Mutational analysis of a minibinder against ribosomal protein uS9

The binding site on small ribosomal subunit protein uS9 of Leptospira interrogans serovar copenhageni posed a problem of mixed chemistry. Its strands and loops carried many arginines and lysines, with nonpolar side chains scattered among them, so a partner had to cover greasy patches without stranding positive charges away from water. All structures and binding outcomes described here were computed with a predictive model, and none was measured experimentally.

Target sequence: MAPAKEIWAVGRRKTSVARAKIKEGSGKITVNHKDIKDYLQNRKAIIEEAIRPLSLLNVQDKYDLNLNVTGGGTTGQVGAIRHALARAICRIKPEFRPAVKKEGFLTRDPRMVERKKYGLHKARRGTQFSKR

Starting 70-residue minibinder: EKIVVIKDSENGDKYRLYNEDGELFKAKDVKDLRAAFIGEVLPDKINDELFERIKKMNKEELIKYIEEYS

Folding the sequences together gives this model.
């Protein structure tokens, strides 16, 4: 049988960044070589926040995830993990993208959306660059 | 498509990064720089080995790697 296709994505929040690998599986989630519950010190609210993209889709028992995360504190890392999970699930199962996007899980930082929202088409190129 | 990394010592900020869309990202310290580089420059190119390498780089190693990447 053909090997499972390796799918991965990167997520970021503030100074935290995470890379998630996803495959079909039984719901095993590891972060930096630890089970996610152990990594987040069994803090249920934080763990649930990190895996919200999976809970939203009711697929937390359908995929195995392996994450590598660095930078920031717990809040930033949880956000980076959530962002990476959201992007990874959309890559392995593209039909989930509308639901994940509607909840805002694909947006790295809501404040960054403001810049793109107000930018005129093509106007952003080189503007700050030309101050030299 | 171009990827440009500029030291921003000229403007008081520590680093400026441009992604493939020409968007400017500022980084005030090494933690921010590492996250911005991985997340905005390398998000579709990075594998586990490279992630671990960059994660372990100190400030000088990271800056040199980014400058050479450009």
């Amino acid at each position: 049988m053909a090997p499972a296709k390796e799918i991965w994505a990167v997520g970021r929040r503030k100074t935290s960044v995470a890379r998630a690998k996803i495959k079909e599986g039984s719901g095993k989630i590891t972060v930096n070589h630890k089970d996610i519950k152990d990594y987040l010190q069994n803090r249920k609210a934080i763990i649930e926040e990190a895996i919200r993209p999976l809970s939203l889709l009711n697929v937390q028992d359908k995929y195995d995830l392996n994450l590598n995360v660095t930078g920031g504190g717990t809040t930033g890392q949880v956000g980076a993990i959530r962002h990476a999970l959201a992007r990874a699930i959309c890559r392995i199962k593209p039909e989930f993208r509308p639901a994940v996007k509607k909840e805002g899980f694909l947006t790295r930082d809501p404040r960054m959306v403001e810049r793109k929202k107000y930018g005129l088409h093509k106007a952003r190129r080189g503007t700050q660059f030309s101050k030299r | 498509e171009k990827i440009v990394v500029i030291k921003d010592s000229e403007n008081g900020d520590k680093y400026r990064l441009y992604n493939e869309d020409g968007e400017l990202f500022k980084a005030k310290d090494v933690k921010d720089l590492r996250a911005a580089f991985i997340g905005e420059v390398l998000p579709d190119k990075i594998n586990d080995e490279l992630f671990e390498r960059i994660k372990k780089m100190n400030k000088e190693e990271l800056i040199k790697y980014i400058e050479e990447y450009s």

Each mutant was made from the current lead, meaning the best binder up to that point, beginning with the starting design.

The I46E/F51I mutant was predicted to bind far more weakly than the starting design. Binder F51, in the second helix, had rested against target V17, A18, R19, N68, V69 and T70, while loop residue I46 made a backbone hydrogen bond to target R19. The mutant could not be placed reliably. Loss of the broad aromatic ring was a plausible cause, although the new charge at 46 may have contributed.

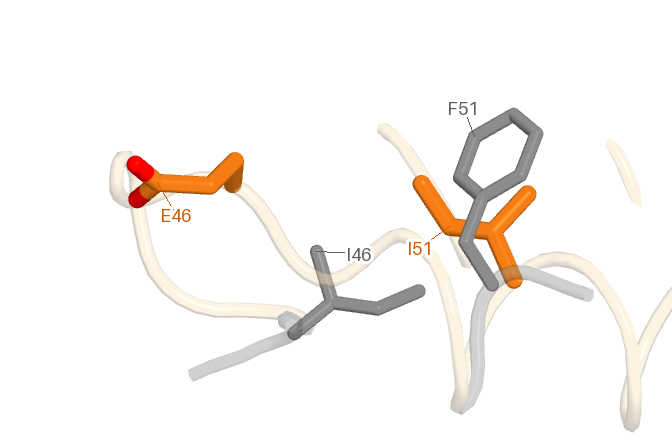
F51I and I46E, with the old binder overlaid on the new pose, old side chains in gray and new in orange; target residues, blue in other close-ups, are too distant to draw. Only one of the repeated predictions is pictured each time, with dashes for its possible hydrogen bonds; a bond that most other predictions lack is treated as absent in the text.

Combining I46V with D48E also gave much weaker predicted binding. Binder D48, in the second helix, had formed salt bridges with target R19 and K21, beside the backbone bond from I46. Both substitutions were conservative, and the old contacts did not explain why no dependable pose emerged.

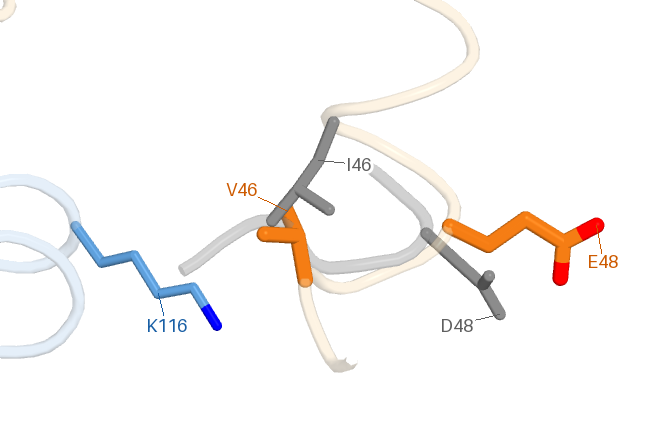
D48E and I46V with target K116, the old binder overlaid on the new pose.

With L24Y and E52Y, the binder was predicted to bind far more weakly. L24, on its second strand, had no stable target contact, whereas E52 in its second helix had hydrogen-bonded to target N68. A bulky ring may have disrupted that polar contact, but the new placement was too uncertain to tell.

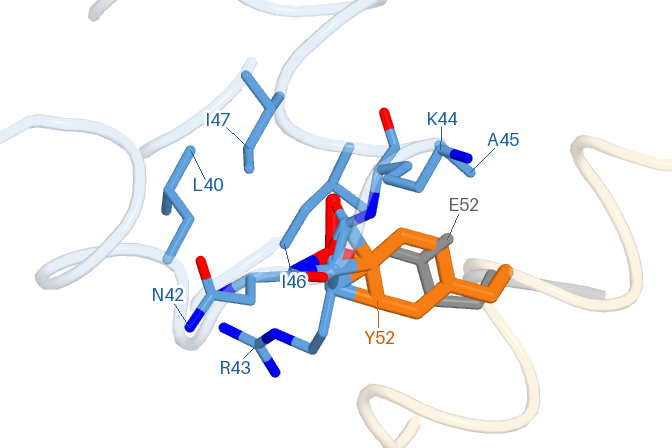
E52Y with target L40 and N42 through I47, the old binder overlaid on the new pose.

The N47S/K55A mutant was predicted to bind about as tightly as the starting design, which remained the current lead. Binder loop position 47 only grazed target R19 in either form. Alanine at 55, in the second helix, still touched target T70 but gave up the lysine's hydrogen bonds to N32, N68 and the V69 backbone. The binder shifted, and new contacts, including its D44 against target W8 and V10, may have compensated.

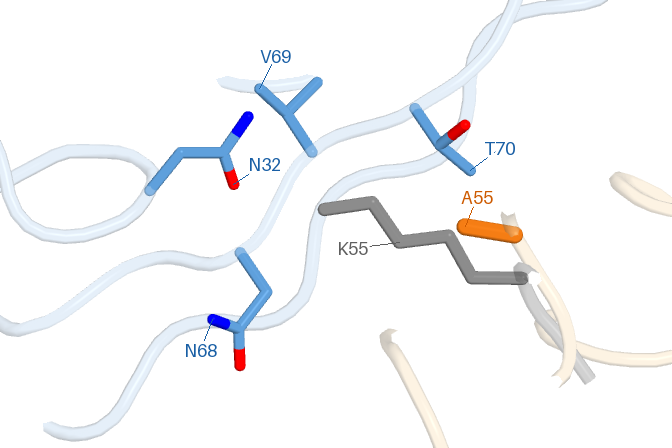
K55A with target N32, N68, V69 and T70.

A35F together with F51L weakened predicted binding greatly. Binder A35, in the first helix, had sat against target T15 and V17, where a phenyl ring might not fit, and leucine offered less surface than F51 to the target strands. No reliable pose was found, and either change could have been responsible.

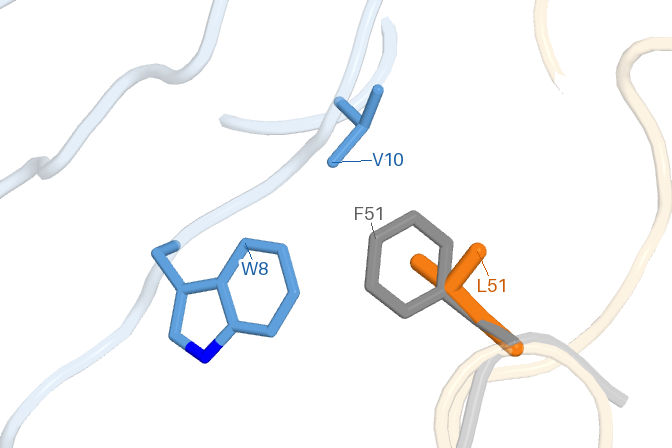
F51L with target W8 and V10, the old binder overlaid on the new pose.

The A36I/I46V mutant was predicted to bind more tightly and became the current lead. In the binder's first helix, A36 had merely brushed target R12, whereas isoleucine lay against target M112, a suitably nonpolar partner. Binder V46 kept the backbone bond to target R19. As the pose moved, binder E23 gained a salt bridge to target R108, and binder L24 paired its backbone with that of target E114. Closer engagement of this target loop probably helped, though neither mutation was tested alone.

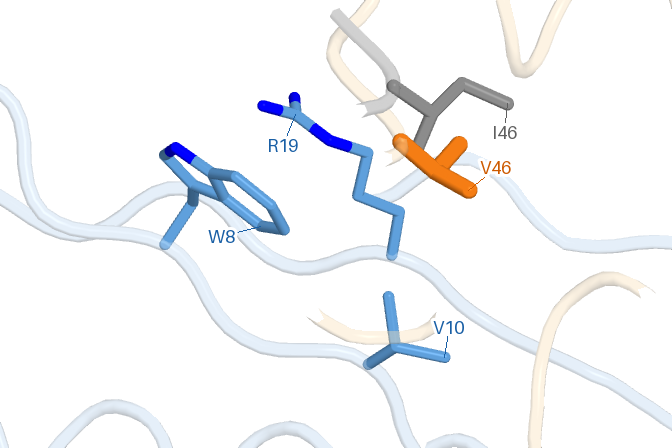
I46V with target W8, V10 and R19.

Introducing L24S and I36D gave a mutant predicted to bind far more weakly than the current lead. Binder L24 had lain against target E114, and binder I36 against target M112. The new pose was unreliable. Serine could in principle have kept the backbone bond, so lost nonpolar packing, or a carboxylate facing methionine, seemed the likelier explanation.

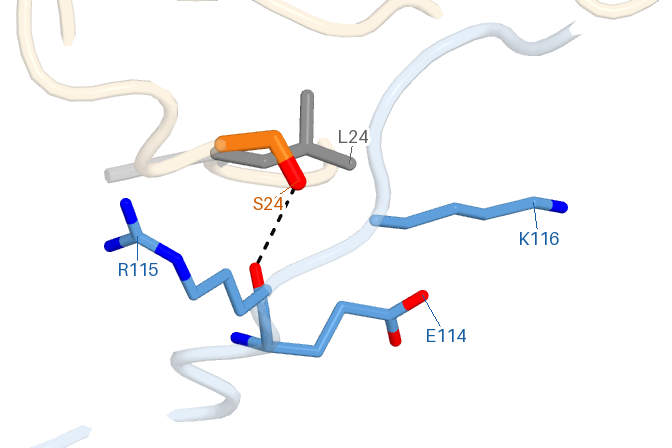
L24S with target E114, R115 and K116.

For F25Q/P43F, predicted binding was again much weaker. Binder F25, on the second strand, had contacted target V113, while loop residue P43 lightly touched target W8 and V10. The mutations removed both a hydrophobic contact and proline's backbone restraint, either of which might explain the lack of a well-defined complex.

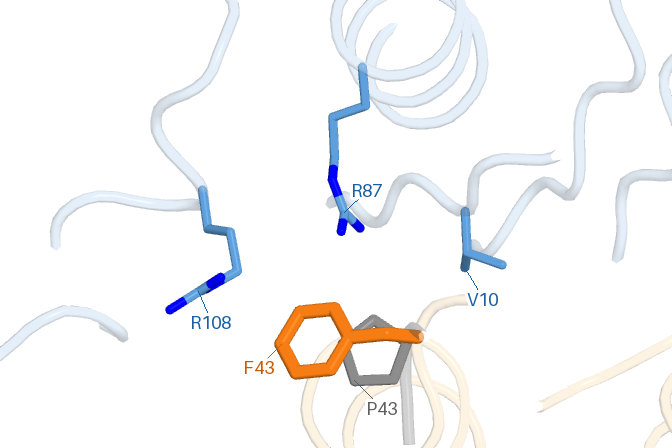
P43F with target V10, R87 and R108.

The K26F/A35G mutant was predicted to bind far more weakly. Binder K26, on the second strand, had shared a backbone hydrogen bond with target M112, and binder A35 had nestled against target R12, T15 and V17. Glycine lacks that methyl group and tends to destabilize helices, but without a trustworthy pose its effect could only be inferred.

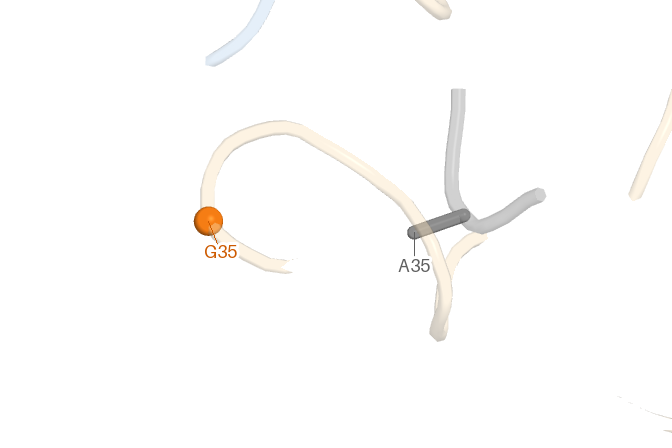
A35G, the old binder overlaid on the new pose, with no target residue near enough to draw.

Pairing E40Y with P43L likewise led to far weaker predicted binding. Binder E40, in the first helix, had formed salt bridges to target R12 and R108, which neutral tyrosine could not reproduce. The binder's proline near target W8 and V10 was also lost, and the mutant found no convincing placement.

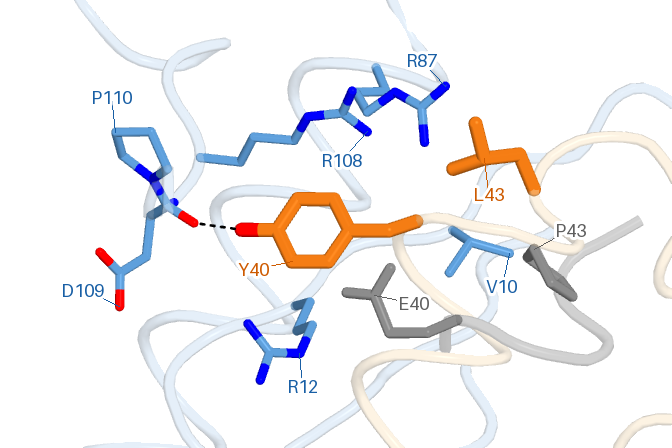
E40Y and P43L with target V10, R12, R87, R108, D109 and P110.

N47D and E52Q left predicted binding essentially unchanged and were not retained. Binder D47 stayed at the fringe of target R19, and binder Q52 preserved the hydrogen bond to target N68, suggesting that this contact needed polarity more than charge. Contacts gained with target R124 and T127 may have offset others lost at M112, V113 and T70.

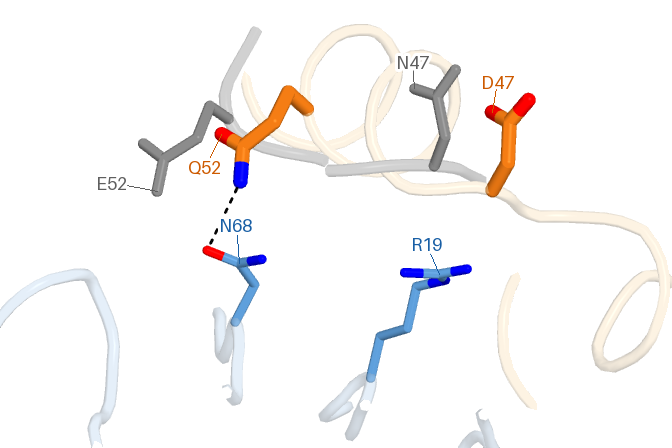
E52Q and N47D with target R19 and N68.

The E40L/E52T mutant was predicted to bind much more weakly. Leucine removed the binder carboxylate that had joined target R12 and R108, and threonine may have been too short to reach target N68. No reliable pose was available, but both replacements of binder E40 were consistent with a need for negative charge there.

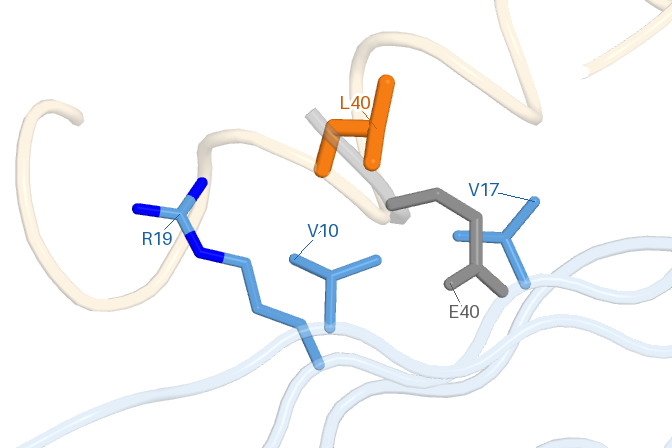
E40L with target V10, V17 and R19, the old binder overlaid on the new pose.

With D32E and P43G, the binder was expected to bind about as tightly as the current lead, which was kept. In its first helix, E32 maintained the contact with target M112 and added T15, while its G43 just grazed target V10. Proline was thus dispensable here, so the earlier losses with P43F and P43L may have reflected bulk or the accompanying mutations.

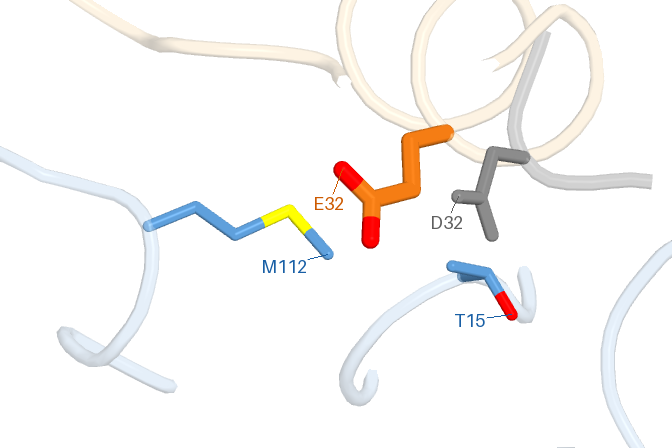
D32E with target T15 and M112.

K31H with D32S made little difference to predicted binding, and neither was adopted. These first-helix positions gave up their packing against target T15 and M112, respectively, leaving only glancing contacts. The shifted binder also lost contacts with target V113 and E114, but its K2 reached target K131 and R132, possibly making up the difference.

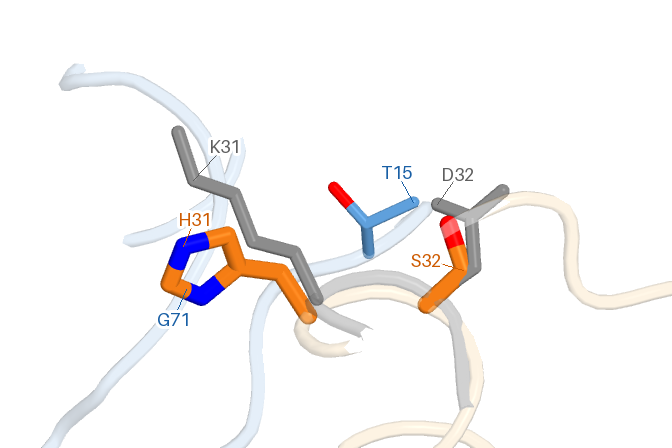
D32S and K31H with target T15 and G71, the old binder overlaid on the new pose.

N47S and K55A, now made on the A36I/I46V background, gave a mutant predicted to bind slightly more tightly, and it became the current lead. Binder S47 remained marginal to target R19, and binder A55 kept contact with target T70 while losing hydrogen bonds to N68 and V69. In the shifted pose, binder L24 switched its backbone partner from target E114 to V113, and binder D44 gained a backbone bond to target R19. The mutated residues' own contacts did not explain the small gain.

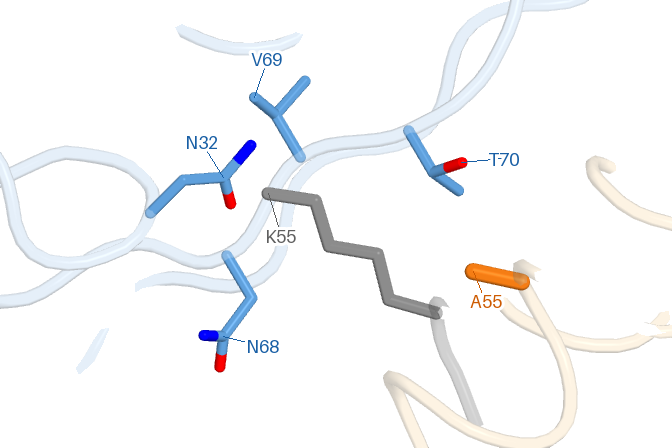
K55A with target N32, N68, V69 and T70.

The E1I/E23Y mutant was predicted to bind more weakly. Binder position 1 had no lasting contact in either form. Binder E23, on the second strand, had formed salt bridges with target R108 and R115 and touched M112, whereas tyrosine only skimmed R115 and K116. Lost charge pairing was the likely cause, despite a new salt bridge from binder E20 to target R125 as the pose changed.

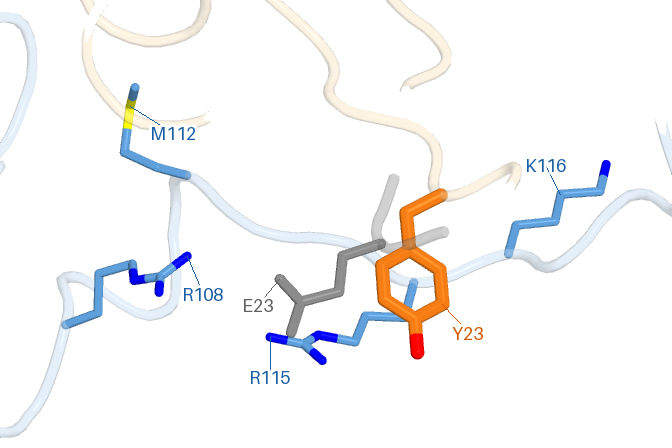
E23Y with target R108, M112, R115 and K116.

K7R together with D48E tightened predicted binding, making this mutant the current lead. Binder loop position 7 went from no stable contact to a faint one with target S130. The longer acid at 48 kept the salt bridge to target K21 and traded the one to R19 for a hydrogen bond to N66 and packing against N68. The pose also shifted, pairing binder R16 with target E114 and restoring the backbone bond from binder L24 to that residue. D48E had accompanied a large loss when made with I46V in the starting design, so any benefit from its reach apparently depended on the surrounding sequence.

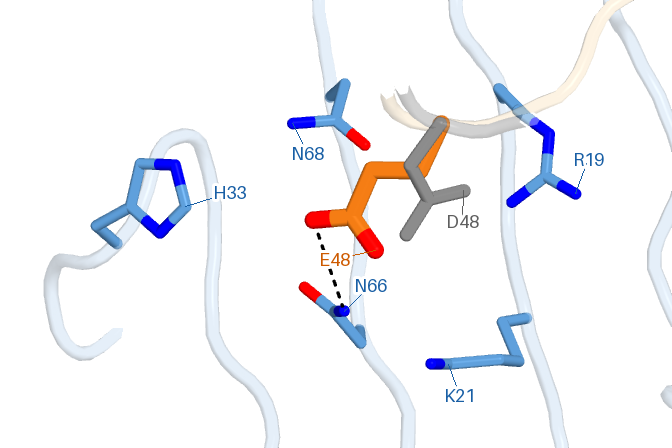
D48E with target R19, K21, H33, N66 and N68, the old binder overlaid on the new pose.

The V5L/K45L mutant was predicted to bind with similar strength and was not carried forward. Both binder loop positions were peripheral: residue 5 stayed loosely near target Q128, and residue 45 lost a faint contact with target W8. The binder moved, exchanging contacts at target V113 and E114 for others at L120 and R132.

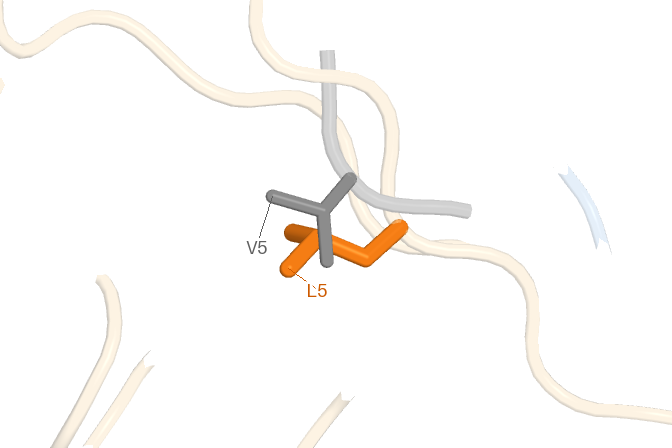
V5L, the old binder overlaid on the new pose, with no target residue near enough to draw.

A35Q combined with F51W was predicted to bind far more weakly. Binder A35 had fitted against target T15 and V17, and binder F51 across target V17 to R19 and N68 to T70. Enlarging both may have overcrowded these sites, although the mutant could not be positioned with confidence.

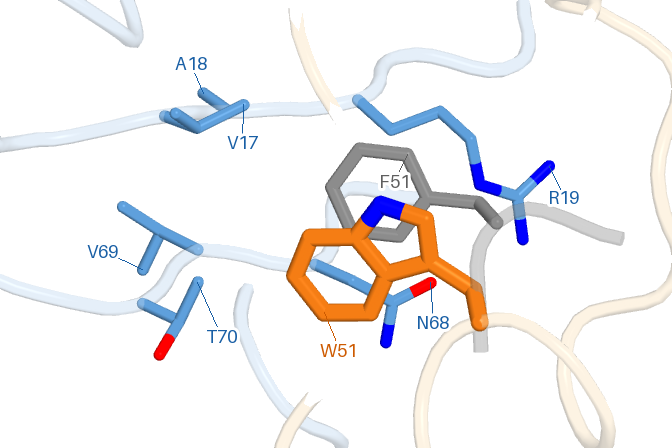
F51W with target V17, A18, R19, N68, V69 and T70.

The best design overall carried K7R, A36I, I46V, N47S, D48E and K55A. It was predicted to bind far more tightly than the starting design, and its interface was modelled with moderate confidence.

Final sequence: EKIVVIRDSENGDKYRLYNEDGELFKAKDVKDLRAIFIGEVLPDKVSEELFERIAKMNKEELIKYIEEYS

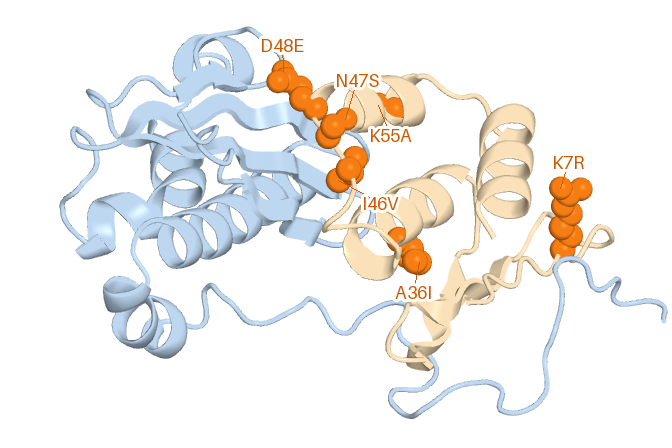
The final complex, with the target in pale blue, the binder in pale orange and side chains that differ from the start as orange spheres.

Taken together, the predictions favored closely fitted nonpolar side chains flanked by acids, although the paired mutations left each individual preference an inference. On the target strands, they favored binder phenylalanine at 51 spanning target V17 to R19 and N68 to T70, alanine at 35 against target T15 and V17, and a nonpolar residue at 46 with its backbone bonded to target R19. Along the target loop from M112 to R115, they favored hydrophobic binder residues at 24, 25 and 36, with backbone pairing from 24 and 26. Binder acids were preferred at 40 for target R12 and R108, at 23 for target R108, and at 48 for target K21, while either glutamate or glutamine at 52 served target N68. Binder positions 5, 31, 32, 45 and 47 tolerated the substitutions tried, and alanine sufficed at 55. The predictions argued against resizing binder residues 35 or 51, neutralizing 23 or 40, making 24, 25 or 36 polar, and placing bulky side chains at 43.